Designing a nanobody against a Flavobacterium META domain protein

The target was a META domain-containing protein from Flavobacterium: MKKVTLSLLTLALVSIGCNTAKKTTATASLEGTKWKLVELNGKPVSQTQMGKDVYLQLDAKDHRISGFSGCNGFGGTYTLKEGSRIELSQLMGTLMACPDLDTETAFLEVLRTVDNYNHNGKTLQLNKARMAPLAKFEAAK

The starting binder was a nanobody (VHH): QVQLVESGGGLVQAGGSLRLSCAASGFTIDDAMMAWYRQAPGKEREWVAAISDDGSYTKYADSVKGRFTISRDNAKNTVYLQMNSLKPEDTAVYYCYVVDGGEYWGQGTQVTVSA

A model of the two together, with the target as the first chain:
Amino acid sequence: MKKVTLSLLTLALVSIGCNTAKKTTATASLEGTKWKLVELNGKPVSQTQMGKDVYLQLDAKDHRISGFSGCNGFGGTYTLKEGSRIELSQLMGTLMACPDLDTETAFLEVLRTVDNYNHNGKTLQLNKARMAPLAKFEAAK
Amino acid sequence: QVQLVESGGGLVQAGGSLRLSCAASGFTIDDAMMAWYRQAPGKEREWVAAISDDGSYTKYADSVKGRFTISRDNAKNTVYLQMNSLKPEDTAVYYCYVVDGGEYWGQGTQVTVSA
């Protein structure tokens, strides 16, 4: 008489990690995320001469947009509507002049013009009607 | 937690002077551009002056150029507005303003200039 073994494999399987690593940066929400500008009117954008990124952020708590537009900090109001529509209004700022004023002027004009957006958790695009995107952003940390 | 507190307002006769202070807490102003706005009764808030983070750039509304001077003392975490040659049209609540990881306003300080 003899014991049979259960060859039991402990499968402590944890498909570990797999999903966690790839999720952390792929699903930035539209609101709350700092959106770094990477393309404006079809042209790539780099850091300004002041060494700062142009960016925007939408704060769901008070429905305020804010960020850095090239020369200045800026703020304003945003409204989200069905169909991925967005309205930006009442833009204000610190309003200094600086070497990057052309970039700032173009960026703020785009913000006054756009009426809809697309985002996919990593990138944000701001658009007017069905034209090519007027501004493209990447999620910052 | 970020807080801006204005002080130094008051009642003054036309031609007089006041110095406003905006003390910041909850952040350091070393890397922030700051501005003064004002709002007269029944009017929209209007921009008055701004200063860069290191003080090397300043800008003024045309209505105050030559009379007002913005300055900063980063060691005291404070921005100032020296207002000279005050006119009744300068009567308003004066607010300081910053964008630094969000948009922040102070509570305002009243300036009243009597004729």

The site combined a glycine-rich stretch of target strands, including R64, G67, F68, G73 and F74, with a loop running from M92 to M96. In the starting design, binder residues M33, A35, A50 and Y97 gathered around target T94, while framework residues Y37 and W47 hydrogen-bonded to the loop's backbone. In the binder's CDR3, V99 lay against the strands and E103 formed a salt bridge with target R64. Residues are numbered sequentially along each chain, not by an antibody scheme.

All structures and all gains or losses in binding were computed predictions, with no experiment to confirm them. Each step altered the working design, meaning the best one so far, and was judged against it.

1. The change M34S, in CDR1, raised predicted affinity. Both methionine and serine only grazed target T94, so the direct contact did not explain the gain. Nearby, binder M33 gained contact with target G73 and binder Y57 with target M50 and C98, while binder V99 lost target F74. Position 34 usually points into a nanobody's core, so a smaller residue may have let the surrounding loops settle differently. S34 entered the working design.

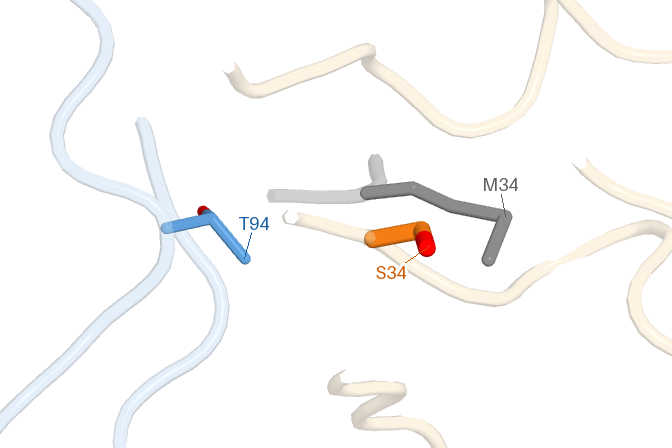
M34S beside target T94, with the old side chain in gray, the new one in orange and the target in blue. The close-ups each come from a single predicted structure, whose polar contacts are dashed; the text follows the consensus of the predictions, so the two can differ.

2. M33L in CDR1 and E103S in CDR3 together gave a much poorer predicted binder. M33 had rested on a broad target patch that included F68, N72 and T94, and E103 had paired with target R64 and touched G75. The variant could not be placed reliably on the target, so its contacts were unknown. Serine cannot form a salt bridge, which offered a plausible cause, but the two changes were not separated. The working design stayed as it was.

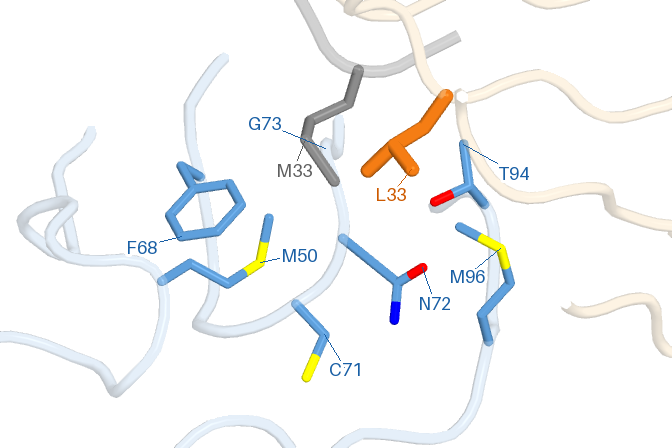
M33L among target residues including F68, N72, T94 and M96.

3. With K59R in CDR2 and V99T and G102N in CDR3, predicted affinity fell steeply. Beforehand, binder K59 had lain against target M96, V99 had covered target G73, and G102 had skimmed target S66. No trustworthy bound arrangement emerged afterwards. Threonine is about the size of valine but brings a hydroxyl that is costly to bury without a partner; either of the other changes could also have been responsible. None was kept.

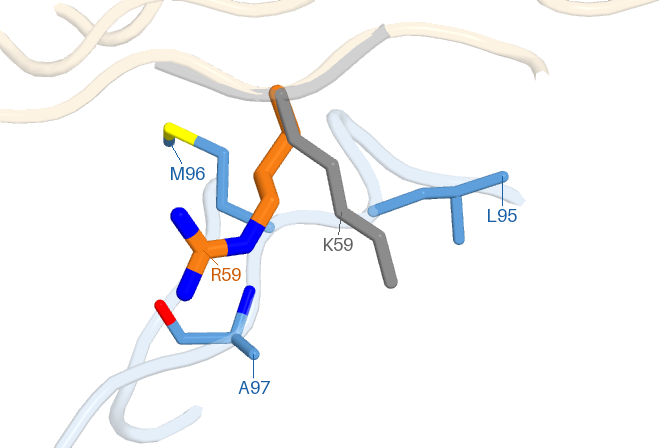
K59R near target L95, M96 and A97, with the variant superimposed on the earlier design's pose.

4. The CDR3 changes G102K and E103D were predicted to strengthen binding. Where glycine had hardly reached target S66, lysine formed salt bridges with target D59 and D62, although it also approached the positive charge of target R64. The shorter D103 kept the bridge to R64 and packed against R64 and S66. The backbone of binder G101 gained a hydrogen bond to S66, while binder D31 lost its bond to target K52. A basic and an acidic residue side by side probably suited this patch of mixed charge, and both were carried forward.

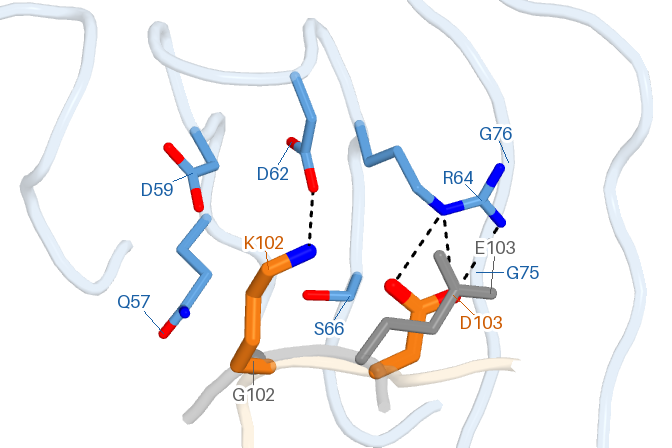
G102K and E103D with target residues including D59, D62, R64 and S66.

5. Combining S34I, G101T and K102Y greatly reduced predicted binding. Binder S34 had made little target contact, but the G101 backbone had hydrogen-bonded to target Y55, S66 and G67, and K102 had bridged to target D59 and D62. The new complex was too uncertain to interpret. Tyrosine removed the positive charge, and a branched threonine may have crowded the backbone's approach to the strands. The set was discarded.

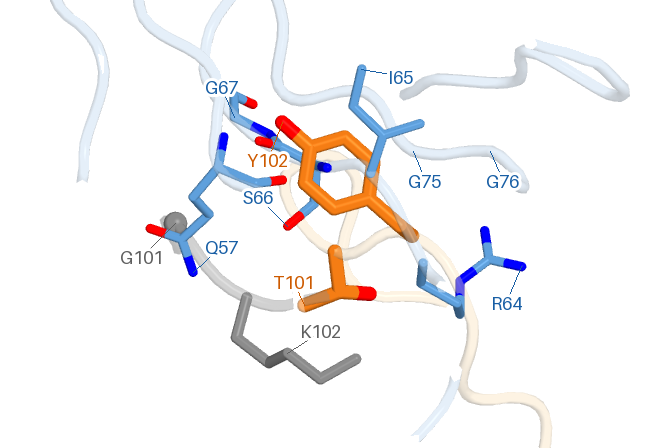
G101T and K102Y near target Q57, R64, S66 and G67, overlaid on the earlier design's pose.

6. M33L, S52D and Y97F, one in each CDR, produced a better predicted binder. L33 kept methionine's contacts with target N72, T94 and M96 and added F68, while D52 lay on target M96 as serine had. F97 gave up tyrosine's hydrogen bond to the backbone of target G75 but extended its packing from target G93 and T94 to F74 and M92. Broader nonpolar contact may have outweighed the lost bond, though no single change could be credited. All three joined the working design. Leucine's acceptability here also cast more suspicion on E103S in step 2.

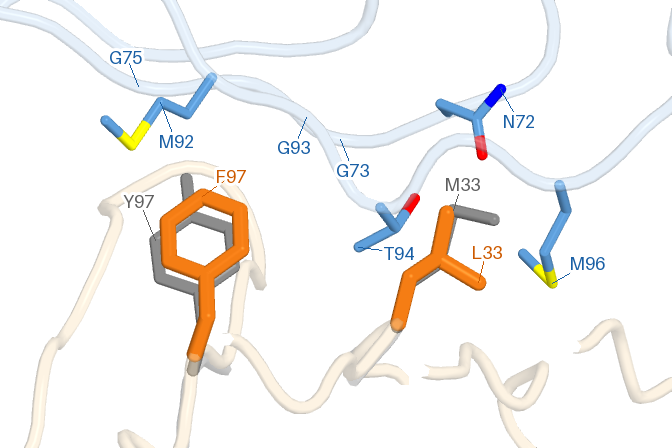
M33L and Y97F with target residues including N72, G75, M92, T94 and M96.

7. After Y57S, G101E and K102G, predicted affinity fell sharply. Binder Y57 had packed against target M96 and A97, whereas serine scarcely reached M96. E101 held no consistent contact in place of glycine's backbone bonds to target Q57, S66 and G67, and G102 lost the salt bridge to target D62. A new bridge from binder D53 to target K52 apparently could not offset losses on both the loop and the strands. The variant was dropped.

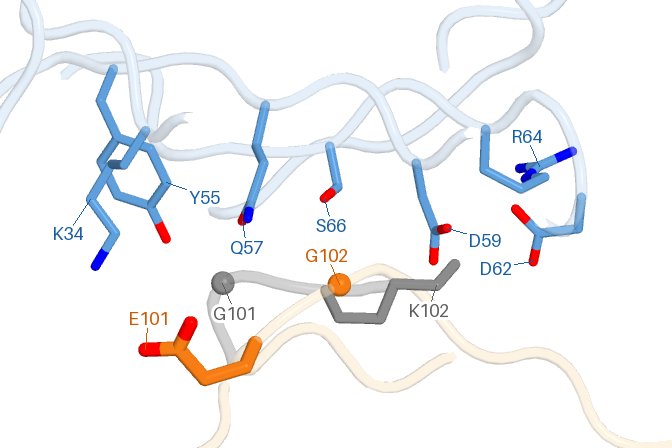
G101E and K102G with target residues including Q57, D59, D62 and S66.

8. L33F alone was predicted to weaken binding. Phenylalanine retained contact with target F68, T94 and M96 and reached target M50 and K52, but it lost N72. Touching more residues was therefore no guarantee of improvement: the rigid ring probably fitted the space beside N72 less well. L33 remained in the working design.

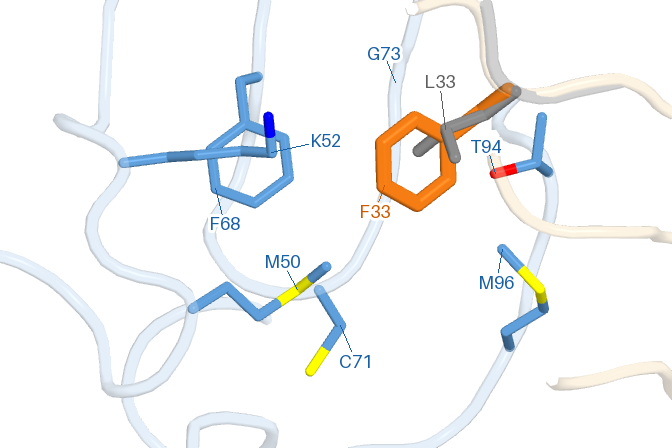
L33F among target residues including M50, K52, F68, T94 and M96.

9. The pair S34E and D103R made a far poorer predicted binder. S34 had been at the margin of target T94, while D103 had packed against target R64, S66 and G75 and paired with the charge of R64. No dependable complex was obtained for the variant. Arginine facing arginine would be expected to repel, and glutamate at position 34 may have put a charge into the binder's core. Neither was retained.

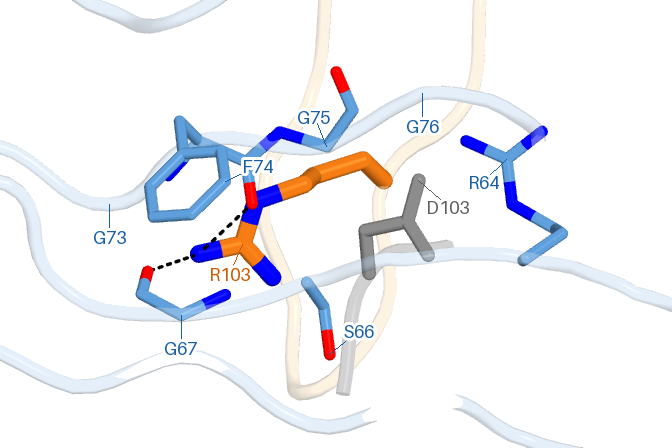
D103R with target residues including R64, S66 and G75.

10. Predicted binding was strongly reduced by S34R with the CDR2 change I51S. Before and after, binder position 34 only brushed target T94 and position 51 only brushed target M96, so the contacts gave no explanation. Both positions normally face inward, and adding a large charged residue while removing a hydrophobic one may have disturbed the support for the binding loops. The working design was left unaltered.

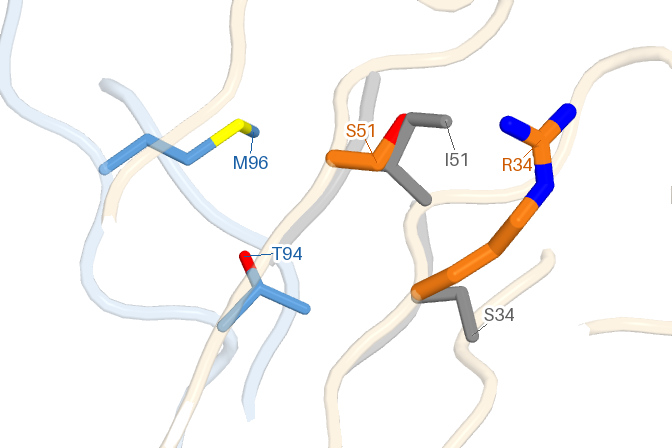
S34R and I51S with target T94 and M96.

11. A50I and G101A brought a large fall in predicted affinity. The binder adopted a different pose, in which I50 met target M50 and P99 instead of T94 and M96. A101 touched target G67 and bonded to the backbone of target F74, replacing glycine's bonds to Q57, S66 and G67. Extra bulk at one or both positions probably no longer fitted the earlier arrangement. Both changes were set aside.

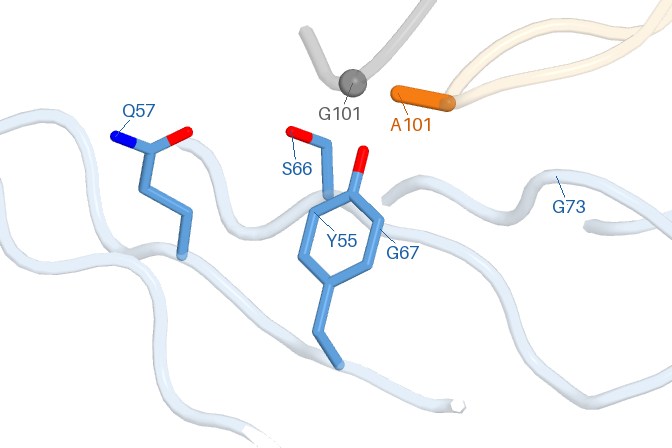
G101A with target Y55, Q57, S66, G67 and G73.

12. G101M by itself was predicted to weaken binding greatly. Methionine packed against target K34 and Y55, and the backbone of binder D100 gained a bond to Y55, but position 101 lost its backbone hydrogen bonds to target Q57, S66 and G67. This isolated change suggested that glycine's lack of a side chain let CDR3 lie close enough to bond to the strands. G101 stayed.

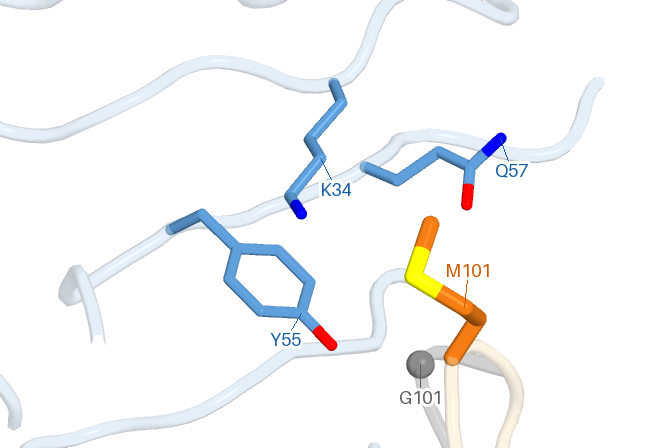
G101M beside target K34, Y55 and Q57.

13. With L33Q and A50T, predicted affinity rose. Glutamine kept the packing against target N72, T94 and M96, gave up F68, and added hydrogen bonds to target T94 and the backbone of G73. Threonine preserved alanine's contacts with target T94 and M96 and bonded to the T94 backbone, which binder W47 ceased to do. Binder K59 and F97 also lost packing with target M96 and M92, respectively. Exposed backbone offers hydrogen-bond partners, which probably favored polar side chains that still fitted the space. The pair was adopted, with the share of each unknown.

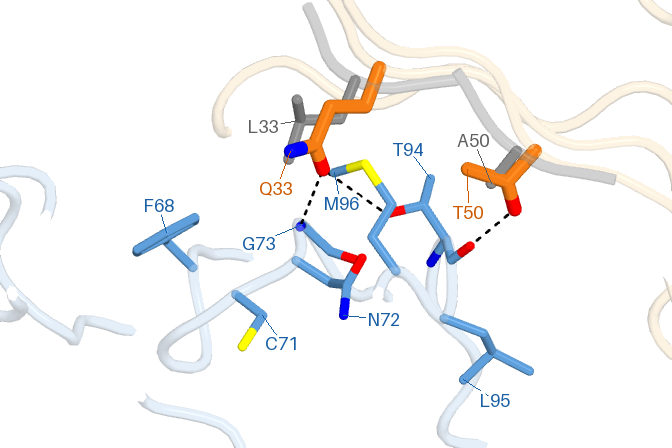
L33Q and A50T with target residues including N72, G73, T94 and M96.

14. Q33L together with G101F reduced predicted binding. Leucine packed against the same target residues as glutamine but lacked its hydrogen bonds. F101 lay against target K34, Y55 and Q57 and kept a backbone bond to S66, yet lost the backbone pairing with target G67. Either loss of polar contact could have contributed, although the decline was milder than with G101M. Neither change was carried forward.

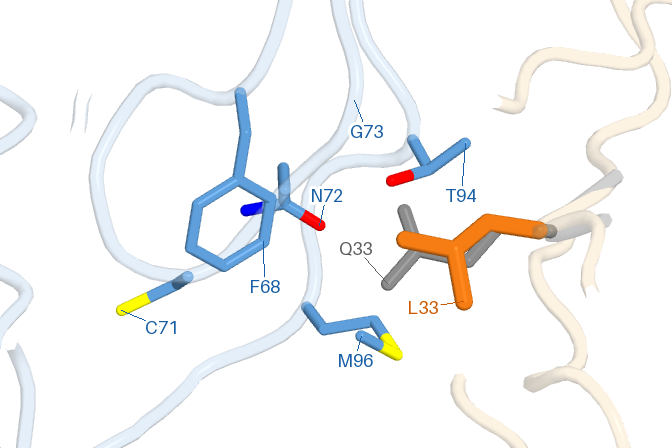
Q33L with target residues including N72, G73, T94 and M96.

15. The variant carrying V99R and G101F was a much poorer predicted binder. V99 had sat against target G73, and G101 had bonded to target S66 and G67; where the variant would sit was unclear. Since G101F had appeared in the milder decline of step 14, suspicion fell on the long, charged arginine, though it was not tested alone. The working design was kept.

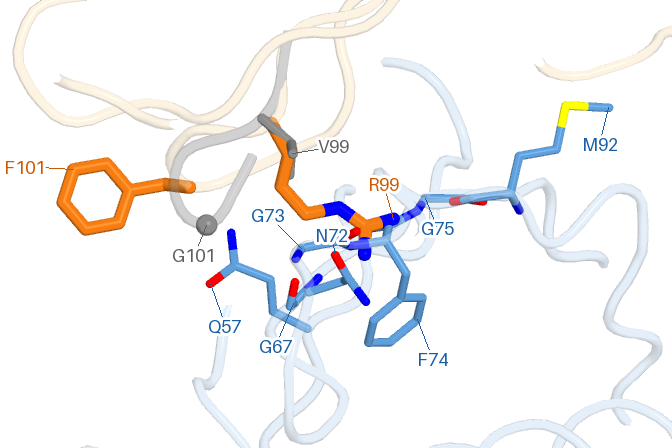
V99R and G101F near target Q57, G67, G73 and F74, placed on the earlier design's pose.

16. T50I and V99Y were predicted to weaken binding severely. T50 had packed against target T94 and M96 and bonded to the T94 backbone, while V99 had covered target G73. No credible binding geometry was found for the variant. Isoleucine lacks the hydroxyl needed for that bond, and both replacements were larger, so crowding was also plausible. Both were rejected.

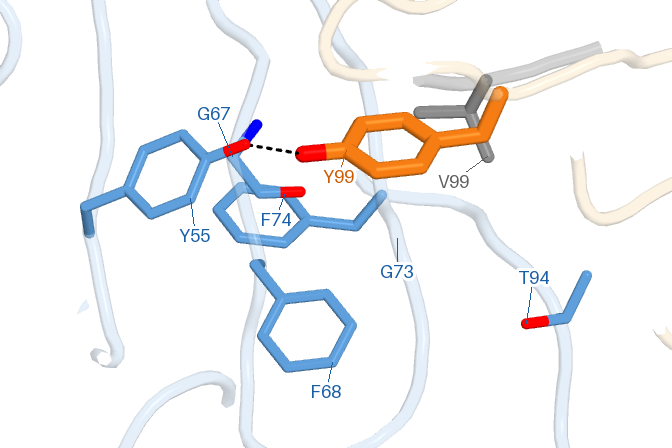
V99Y with target residues including G67, F68, G73 and F74.

17. Predicted affinity fell a long way with Q33S and V99T. Q33 had hydrogen-bonded to target G73 and T94, and V99 had also touched G73. The variant's placement was too doubtful to assign new contacts. Serine was probably too short to stand in for glutamine, and threonine made a nonpolar contact partly polar. As in step 3, the effect of V99T could not be separated, and the changes were not kept.

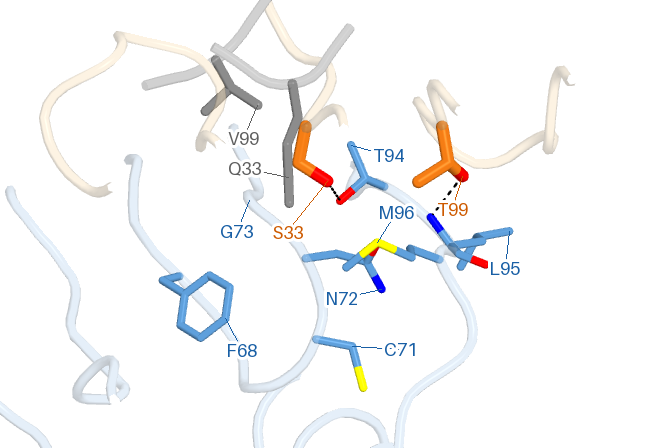
Q33S and V99T with target residues including N72, G73, T94 and M96.

The best design overall was the one from step 13: QVQLVESGGGLVQAGGSLRLSCAASGFTIDDAQSAWYRQAPGKEREWVATIDDDGSYTKYADSVKGRFTISRDNAKNTVYLQMNSLKPEDTAVYYCFVVDGKDYWGQGTQVTVSA

It differed from the start by M33Q, M34S, A50T, S52D, Y97F, G102K and E103D. It was a far better predicted binder than the starting nanobody, and its interface was modelled with confidence.

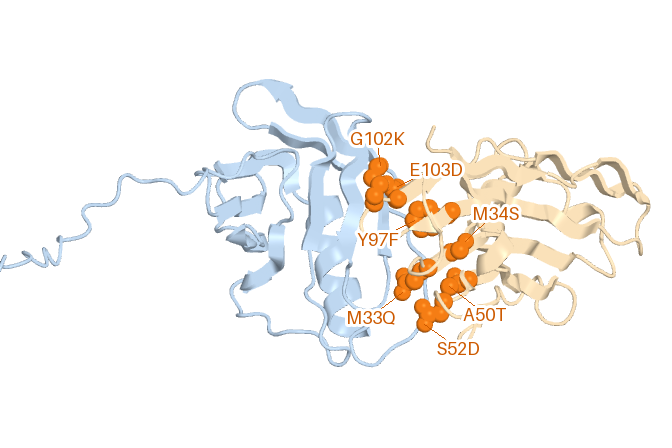
The whole final complex, with the target in pale blue, the binder in pale orange and the side chains that differ from the start as orange spheres.

At the target's M92 to M96 loop, the predictions favored close packing combined with hydrogen bonds to exposed backbone. Glutamine at binder position 33 and threonine at 50 supplied both around target T94, alongside the small A35 and the aromatic F97. Binder D52 and Y57 covered target M96, and framework residues Y37, R45, W47 and W105 lay against target M92 or L95.

Along the strands, the predictions favored a compact nonpolar valine at binder position 99 and glycine at 101, whose backbone bonded to target S66 and G67. They also favored a positive side chain at 102 for target D59 and D62, next to a negative one at 103 for target R64. Behind the interface, serine was preferred at binder position 34. The clearest things to avoid, each tested alone, were phenylalanine at 33 and methionine at 101. Combined changes also argued, less directly, against other side chains at 101, polar or bulky replacements at 99, isoleucine at 50, large or charged residues at 34, and removing or reversing the charges at 102 and 103.